The binder covers a surface of a bacterial DUF4258 domain-containing protein that takes in the N-terminus, a helix and strand near the C-terminus, and a neighboring patch of strand and loop. This surface offers hydrophobic side chains, charged groups and exposed backbone. All structures and outcomes described here are computed, not measured, and real binding may differ.

The target sequence is: MWDERLVGAIVRAAREDLQQQKWARDFADKLKERGITISLLNRAIIDADAIVLYRHKGRYVIGFCHERLQIIAAWSPRHPSRWVTSFRRPEVLRYLLRAEDAELLWAKG

The first baseline is a 78-residue minibinder: SSAKPVTTDELLALLANAERATSAEVRRVAAGYIAYLDQVNKKAGIDEELRRENRERVARKFAGMTDDEILQYFADLL

Predicted starting complex, target first:
Amino acid sequence: MWDERLVGAIVRAAREDLQQQKWARDFADKLKERGITISLLNRAIIDADAIVLYRHKGRYVIGFCHERLQIIAAWSPRHPSRWVTSFRRPEVLRYLLRAEDAELLWAKG
Amino acid sequence: SSAKPVTTDELLALLANAERATSAEVRRVAAGYIAYLDQVNKKAGIDEELRRENRERVARKFAGMTDDEILQYFADLL
């Protein structure tokens, strides 16, 4: 279902939105608080280990999980703010799979 | 699940023909989507019990949806 072509298109769309600063002010403020740079987000998106669809505050979002960097970056082309949230923690995939309605859409193999 | 995992092209084809899609076609693709998710879970090392729970949860979600709601779900996904 999600082949490398579709994954590539999603990654490009998410990065384009990031470059165009398609986010609410809250997103930027939380990144500063959490020490997450735009450069770090780009690495997490490009080299994500897994992509998870999950529900965040009533809306489906796409979570890019990078295990080595311990980052989750959540975005959706249909979310009003496009970029939604990002944070760091150990075992990011395991953590995100416990989110509401989580569906593991793709995993690097 | 014995269903064949759905491909991106199969899902796009269903959406392109959504107005003429039968309920059986929609539900077959939905089963293929569940099979795809299970394949990804297996590749990611998710244990069998959690995989079963995930398959059942997604199946219950689709069972509670109309054919048009399922089509919209896939349209929003892609």
């Amino acid at each position: 279902m999600w082949d490398e072509r579709l994954v590539g298109a999603i990654v490009r769309a998410a990065r384009e939105d990031l470059q165009q600063q398609k986010w609410a002010r809250d997103f930027a403020d939380k990144l500063k608080e959490r020490g997450i740079t735009i450069s770090l987000l780009n690495r997490a998106i490009i080299d994500a280990d897994a992509i998870v669809l999950y529900r965040h505050k009533g809306r489906y979002v796409i979570g890019f999980c990078h295990e080595r960097l311990q980052i989750i970056a959540a975005w959706s082309p249909r979310h009003p703010s496009r970029w939604v949230t990002s944070f760091r923690r150990p075992e990011v995939l395991r953590y995100l799979l416990r989110a509401e309605d989580a569906e593991l859409l793709w995993a690097k193999g | 699940s014995s269903a064949k995992p759905v491909t991106t092209d199969e899902l796009l084809a269903l959406l392109a023909n959504a107005e003429r899609a039968t309920s059986a076609e929609v539900r077959r693709v939905a089963a293929g989507y569940i099979a795809y998710l299970d394949q990804v879970n297996k590749k990611a090392g998710i244990d069998e019990e959690l995989r079963r729970e995930n398959r059942e949860r997604v199946a219950r979600k689709f069972a509670g949806m109309t054919d048009d709601e399922i089509l919209q779900y896939f349209a929003d996904l892609l």

Following L78F, predicted binding to the target is reduced. The binder's terminal Leu78 only grazes target Trp2 and Leu6, whereas Phe78 rests against Leu6. Elsewhere, binder Leu77 loses target Trp2 and binder Arg57 loses target Asp101, which may outweigh the local gain. The starting design stays as the baseline.

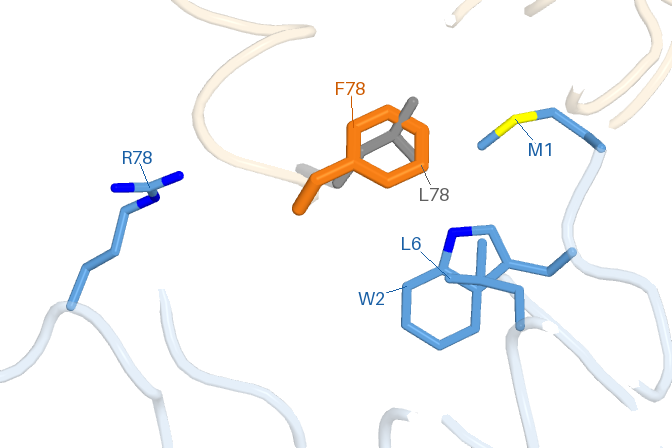
L78F near target Met1, Trp2, Leu6 and Arg78, with the old side chain in gray, the new one in orange and target residues in blue. The close-ups each come from a single predicted structure, whose polar contacts are dashed; the text counts only contacts that most of the models share.

L77F, in helix 4, is predicted to be about indistinguishable from the baseline. Binder Leu77 lies against target Trp2 and Leu105, while Phe77 meets target Leu53, Tyr60 and Ile62 instead. The ring seems to trade one hydrophobic patch for another of similar worth, and the swap is not kept.

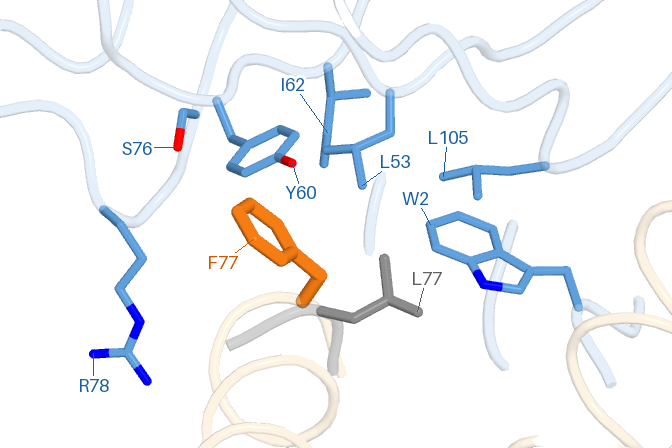
L77F among target Trp2, Leu53, Tyr60, Ile62 and Leu105.

In the presence of V6F/Y36W, modelled binding appears greatly diminished. In the baseline, binder loop residue Val6 pairs its backbone with that of target Met1. Binder Tyr36, in helix 2, touches target Met1, Trp2 and Leu105 and hydrogen-bonds to the backbone of the latter two. The variant cannot be placed reliably on the target, so its contacts are unknown. The larger rings may crowd the target's N-terminus, but neither swap can be blamed alone, and both are dropped.

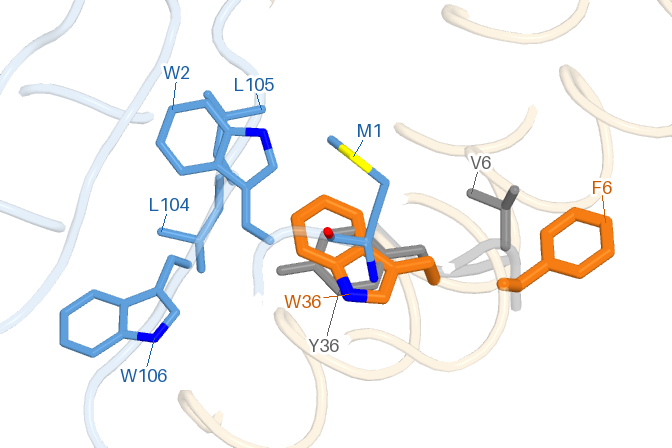
V6F/Y36W laid onto the earlier design's pose, beside target Met1, Trp2, Leu104, Leu105 and Trp106.

The binder carrying V40N is predicted to outperform the baseline by a wide margin. Val40, in helix 2, makes nonpolar contact with target Leu104, Leu105 and Trp106. Asn40 still touches Leu104 and adds hydrogen bonds to the backbone of Leu104 and Leu105. An amide can both donate and accept hydrogen bonds, so it plausibly satisfies strand backbone groups that valine cannot. Binder Asn41 and Ile46 also gain contact with target Leu104 and Leu93, respectively, and binder Asp47 forms a salt bridge with target Arg94. Some contacts lapse, including the bridge from binder Asp9 to target Arg5. This variant becomes the baseline.

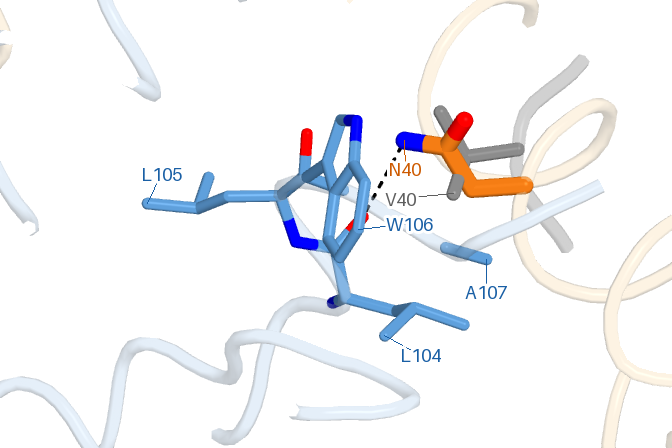
V40N beside target Leu104, Leu105, Trp106 and Ala107.

For N40V/I46L, the prediction is that binding deteriorates. Binder Val40 recovers its nonpolar contacts but gives up the hydrogen bonds to the target strand. In the following binder loop, Ile46 sits against target Leu93 and Leu97, whereas Leu46 only brushes Leu97. The preceding step suggests that losing Asn40 is enough to explain the decline, leaving the effect of Leu46 unresolved. Asn40 and Ile46 stay.

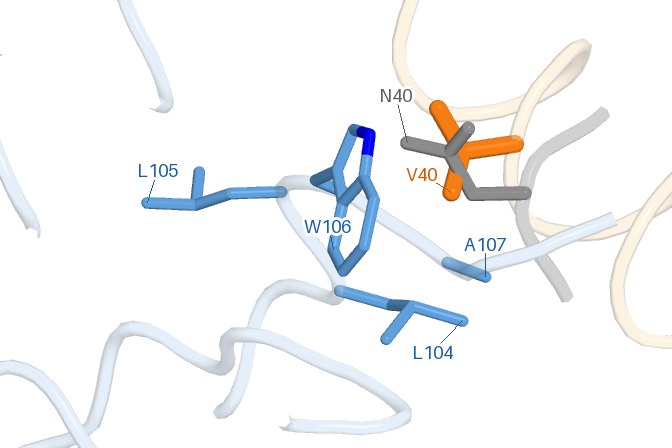
N40V beside target Leu104, Leu105, Trp106 and Ala107.

K4R keeps computed affinity at about the baseline level. Neither lysine nor arginine makes lasting contact with the target from this position in the binder's N-terminal loop, and the charge is unchanged. Lys4 is retained.

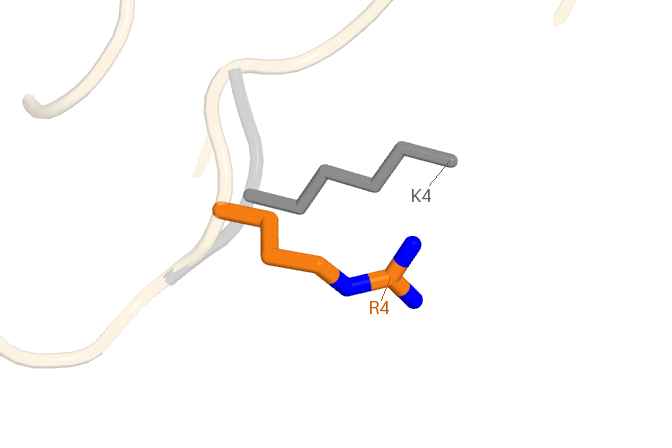
K4R, with no target residue near enough to be drawn.

Following L78F, now in the Asn40 background, predicted binding is essentially unaltered. Binder Leu78 lightly touches target Met1 and Leu6, and Phe78 again settles against Leu6. The contact between binder Leu77 and target Trp2 is already absent from this baseline, which may be why the earlier penalty does not recur. The swap is set aside.

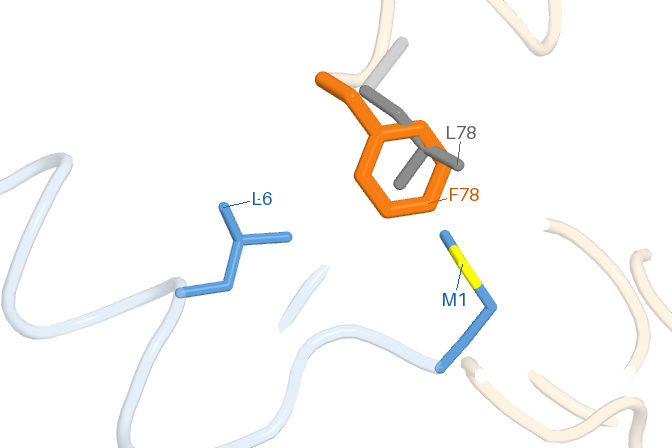
L78F near target Met1 and Leu6.

N40F is expected to bind far more loosely than the baseline. Phenylalanine cannot reproduce the side-chain hydrogen bonds from binder Asn40 to target Leu104 and Leu105, and no dependable bound arrangement emerges. Valine also lacks those bonds yet gives a defined interface, so the ring's bulk probably adds a problem of its own. The baseline keeps Asn40.

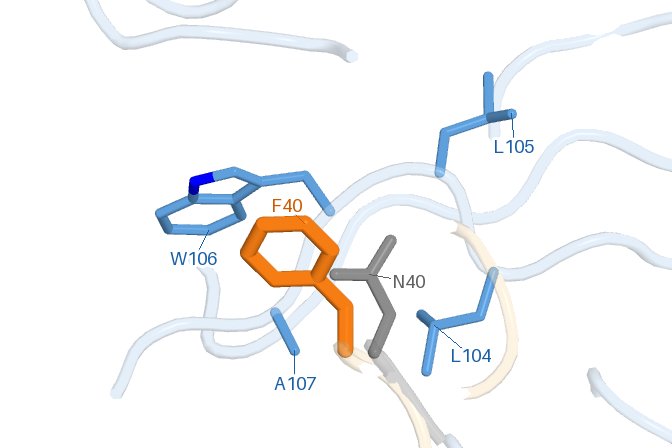
N40F laid onto the earlier design's pose, beside target Leu104, Leu105, Trp106 and Ala107.

In the presence of L50F, modelled binding appears unaffected. Binder Leu50, in helix 3, lies across Arg94, Leu97 and Arg98 of the target helix. Phe50 holds Leu97 and Arg98 but not Arg94, and binder Ile46 loses target Leu93. The site seems to accommodate a ring without rewarding it, and Leu50 remains.

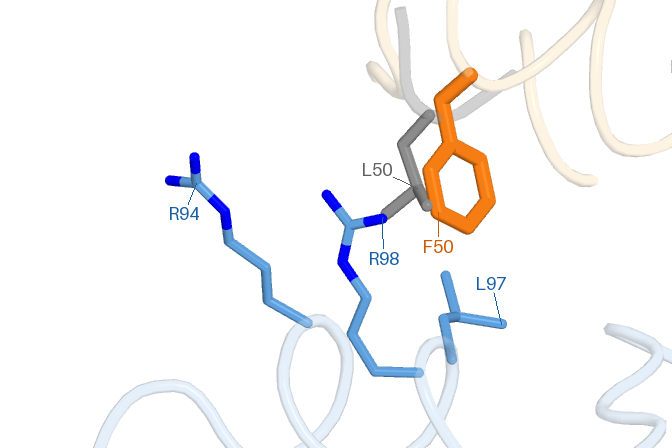
L50F against target Arg94, Leu97 and Arg98.

The binder carrying E19D/N54V outperforms the baseline in predicted binding. Binder loop position 19 has no persistent target contact with either acid. In helix 3, Asn54 only skims target Leu97 and Ala102, whereas Val54 packs against Leu97, giving that leucine a nonpolar partner. Nearby, binder Arg57 gains a hydrogen bond to the backbone of target Leu97 and a salt bridge with target Asp101, while binder Tyr33 replaces binder Leu37 against target Leu105. The contacts point toward position 54, but the swaps are not tested separately, so the gain belongs to the pair. Both enter the baseline.

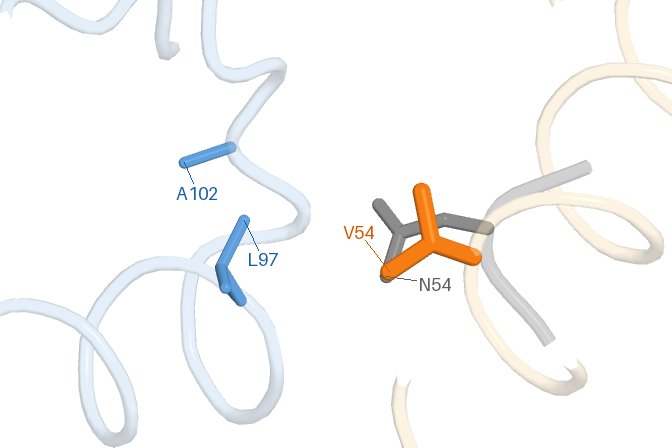
N54V beside target Leu97 and Ala102.

For Y36F/K61E, the computed result is weaker binding. Binder Phe36 stays against target Met1 and Leu105 but lacks the hydroxyl through which Tyr36 bonds to the backbone of target Trp2 and Leu105. In helix 3, binder Lys61 forms a salt bridge with target Glu103, whereas Glu61 puts a negative charge close to target Asp101 and Glu103. Lost hydrogen bonds and charge repulsion are both plausible causes, and their shares cannot be separated. Neither swap is kept.

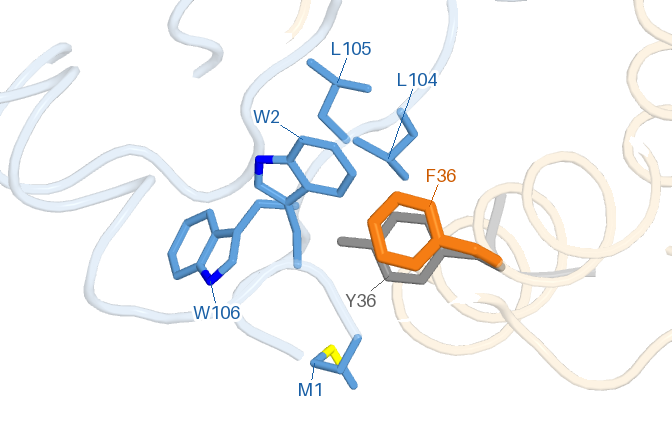
Y36F among target Met1, Trp2, Leu104, Leu105 and Trp106.

Relative to the baseline, Y73H leaves predicted affinity about the same. Like Tyr73, His73 in binder helix 4 contacts target Tyr60 and hydrogen-bonds to target Glu103. Either polar ring appears able to fill both roles, and Tyr73 is retained.

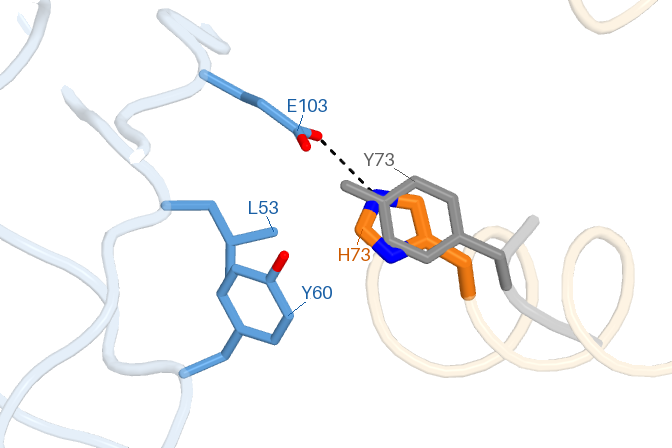
Y73H near target Leu53, Tyr60 and Glu103.

Following D76Q, computed binding is little changed. Binder Asp76, in helix 4, has only marginal contact with target Arg78. Gln76 reaches target Tyr60, and its backbone hydrogen-bonds to Arg78. The contacts do not explain why these additions bring no benefit, and the swap is not carried forward.

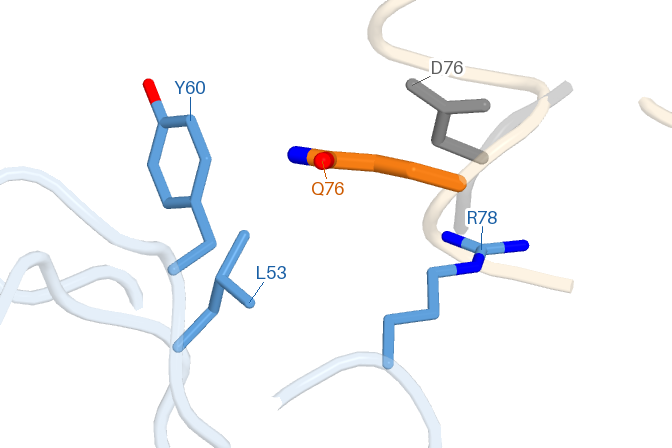
D76Q near target Leu53, Tyr60 and Arg78.

V54F is predicted to bind more loosely than the baseline. Binder Phe54 contacts target Leu97, as Val54 does, but other interactions give way: binder Tyr33 leaves target Leu105, binder Ile46 leaves target Leu93, and binder Asp47 loses its salt bridge with target Arg94. The ring may be too large for this gap, shifting the surrounding interface. Val54 stays.

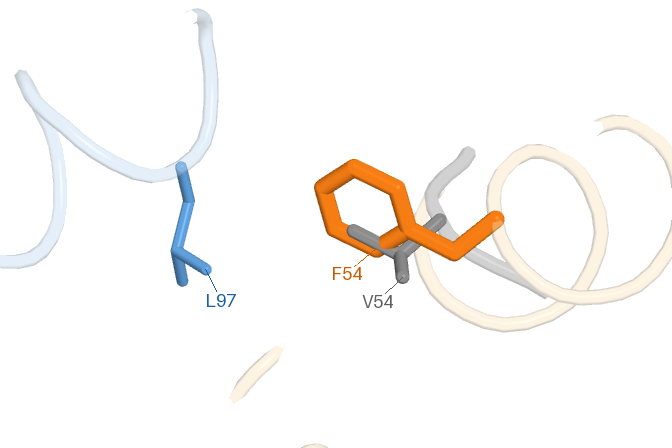
V54F beside target Leu97.

In the presence of D76Y, modelled binding appears unchanged. Binder Tyr76 lies against target Tyr60 and Arg78, where aspartate hardly reaches Arg78. Together with the glutamine variant, this suggests that extra contact at position 76 contributes little. The baseline keeps Asp76.

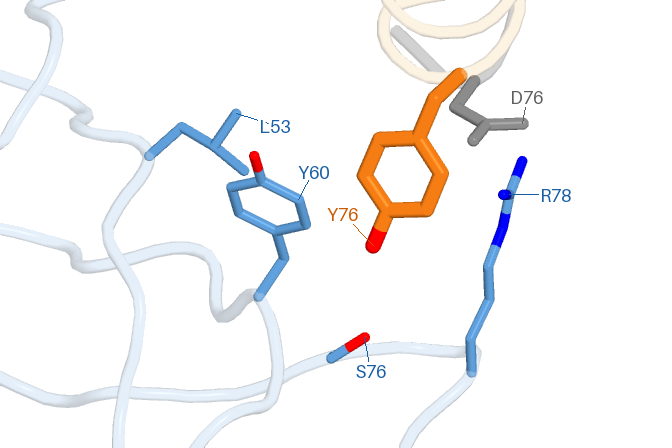
D76Y near target Leu53, Tyr60, Ser76 and Arg78.

The binder carrying K43I roughly matches the baseline in predicted binding. Lys43, in helix 2, touches target Ala107 and Gly109 and hydrogen-bonds to the Ala107 backbone. Ile43 keeps only the packing against Ala107. A bond so close to the target's C-terminus may be too exposed to water to be worth much. The swap is not adopted.

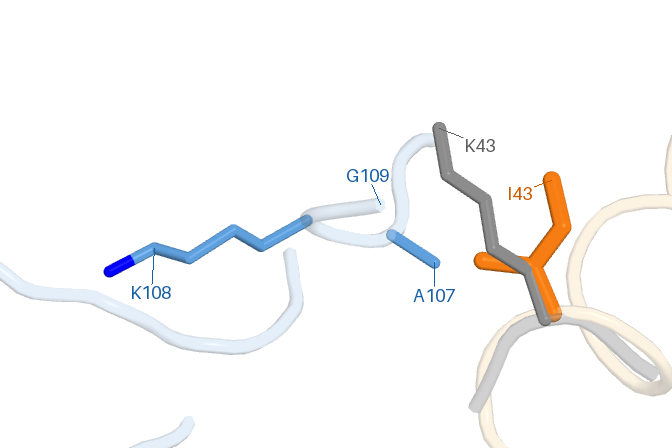
K43I beside target Ala107, Lys108 and Gly109.

For V54I, binding is expected to hold steady. Binder Ile54 preserves valine's contact with target Leu97, although binder Leu50 loses its own contact with that residue. Valine and isoleucine are both branched and smaller than phenylalanine, consistent with a site suited to a compact hydrophobic group. Val54 is retained.

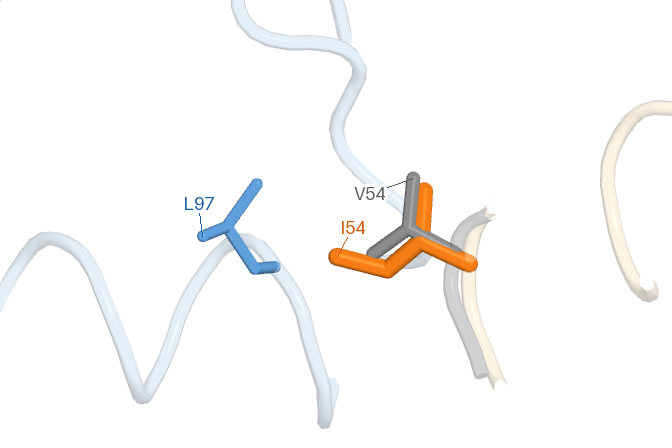
V54I beside target Leu97.

T8S/L11I keeps predicted affinity near the baseline. Both positions in binder helix 1 touch target Met1 before and after the swaps, though Ser8 lacks the hydrogen bond that Thr8 makes to its backbone. That bond seems dispensable when the packing persists. Neither swap is carried forward.

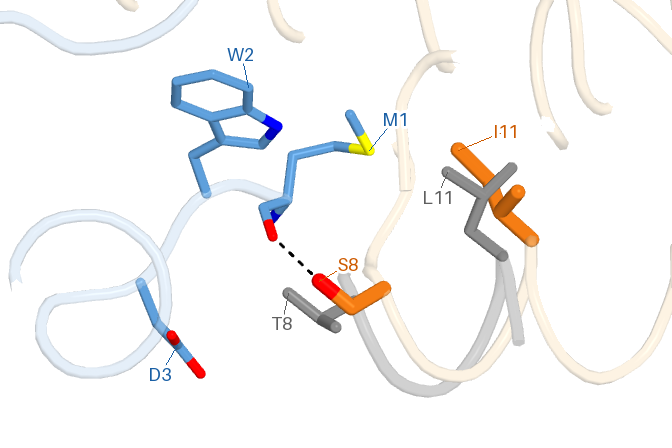
T8S/L11I near target Met1, Trp2 and Asp3.

The best design overall carries E19D/V40N/N54V. It is predicted to bind far better than the starting design, and its interface is modelled with confidence.

Its sequence is: SSAKPVTTDELLALLANADRATSAEVRRVAAGYIAYLDQNNKKAGIDEELRREVRERVARKFAGMTDDEILQYFADLL

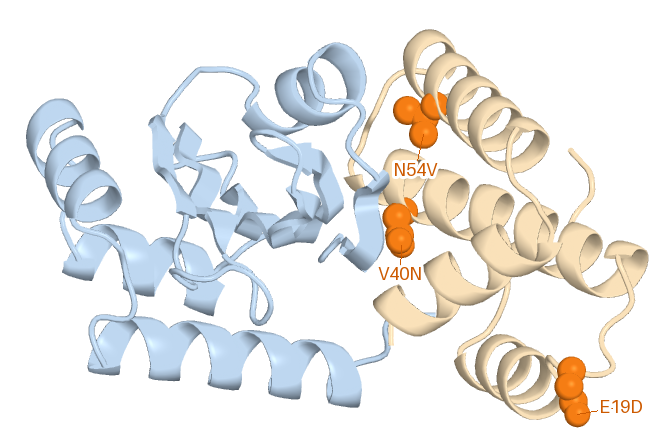
The whole final complex, with the target in pale blue, the binder in pale orange and the side chains changed by E19D/V40N/N54V as orange spheres.

The predictions favor a binder that meets the exposed backbone of the target's C-terminal strand with polar side chains. The clearest case is binder Asn40, whose amide bonds to target Leu104 and Leu105. Binder Tyr36 also bonds to this strand and joins binder Val6, Thr8, Leu11 and Tyr33 around target Met1. At target Leu97, the favored designs place valine or isoleucine at binder position 54, with Ile46 and Leu50 nearby. Complementary charges flank these contacts: binder Asp47 and Glu53 pair with target Arg94 and Arg98, and binder Arg57 and Lys61 with target Asp101 and Glu103. Binder position 73 accepts either tyrosine or histidine, and positions 4, 43, 76 and 77 tolerate the swaps tried without gain.

The predictions disfavor valine and especially phenylalanine at binder position 40, as well as phenylalanine at 54, while phenylalanine at 78 is neutral at best. On the evidence of paired swaps, they also disfavor enlarging positions 6 and 36 together, or removing the Tyr36 hydroxyl while making position 61 acidic. No swap to a larger aromatic side chain improves predicted binding, which suggests that this surface rewards matched size, hydrogen bonding and charge over added bulk.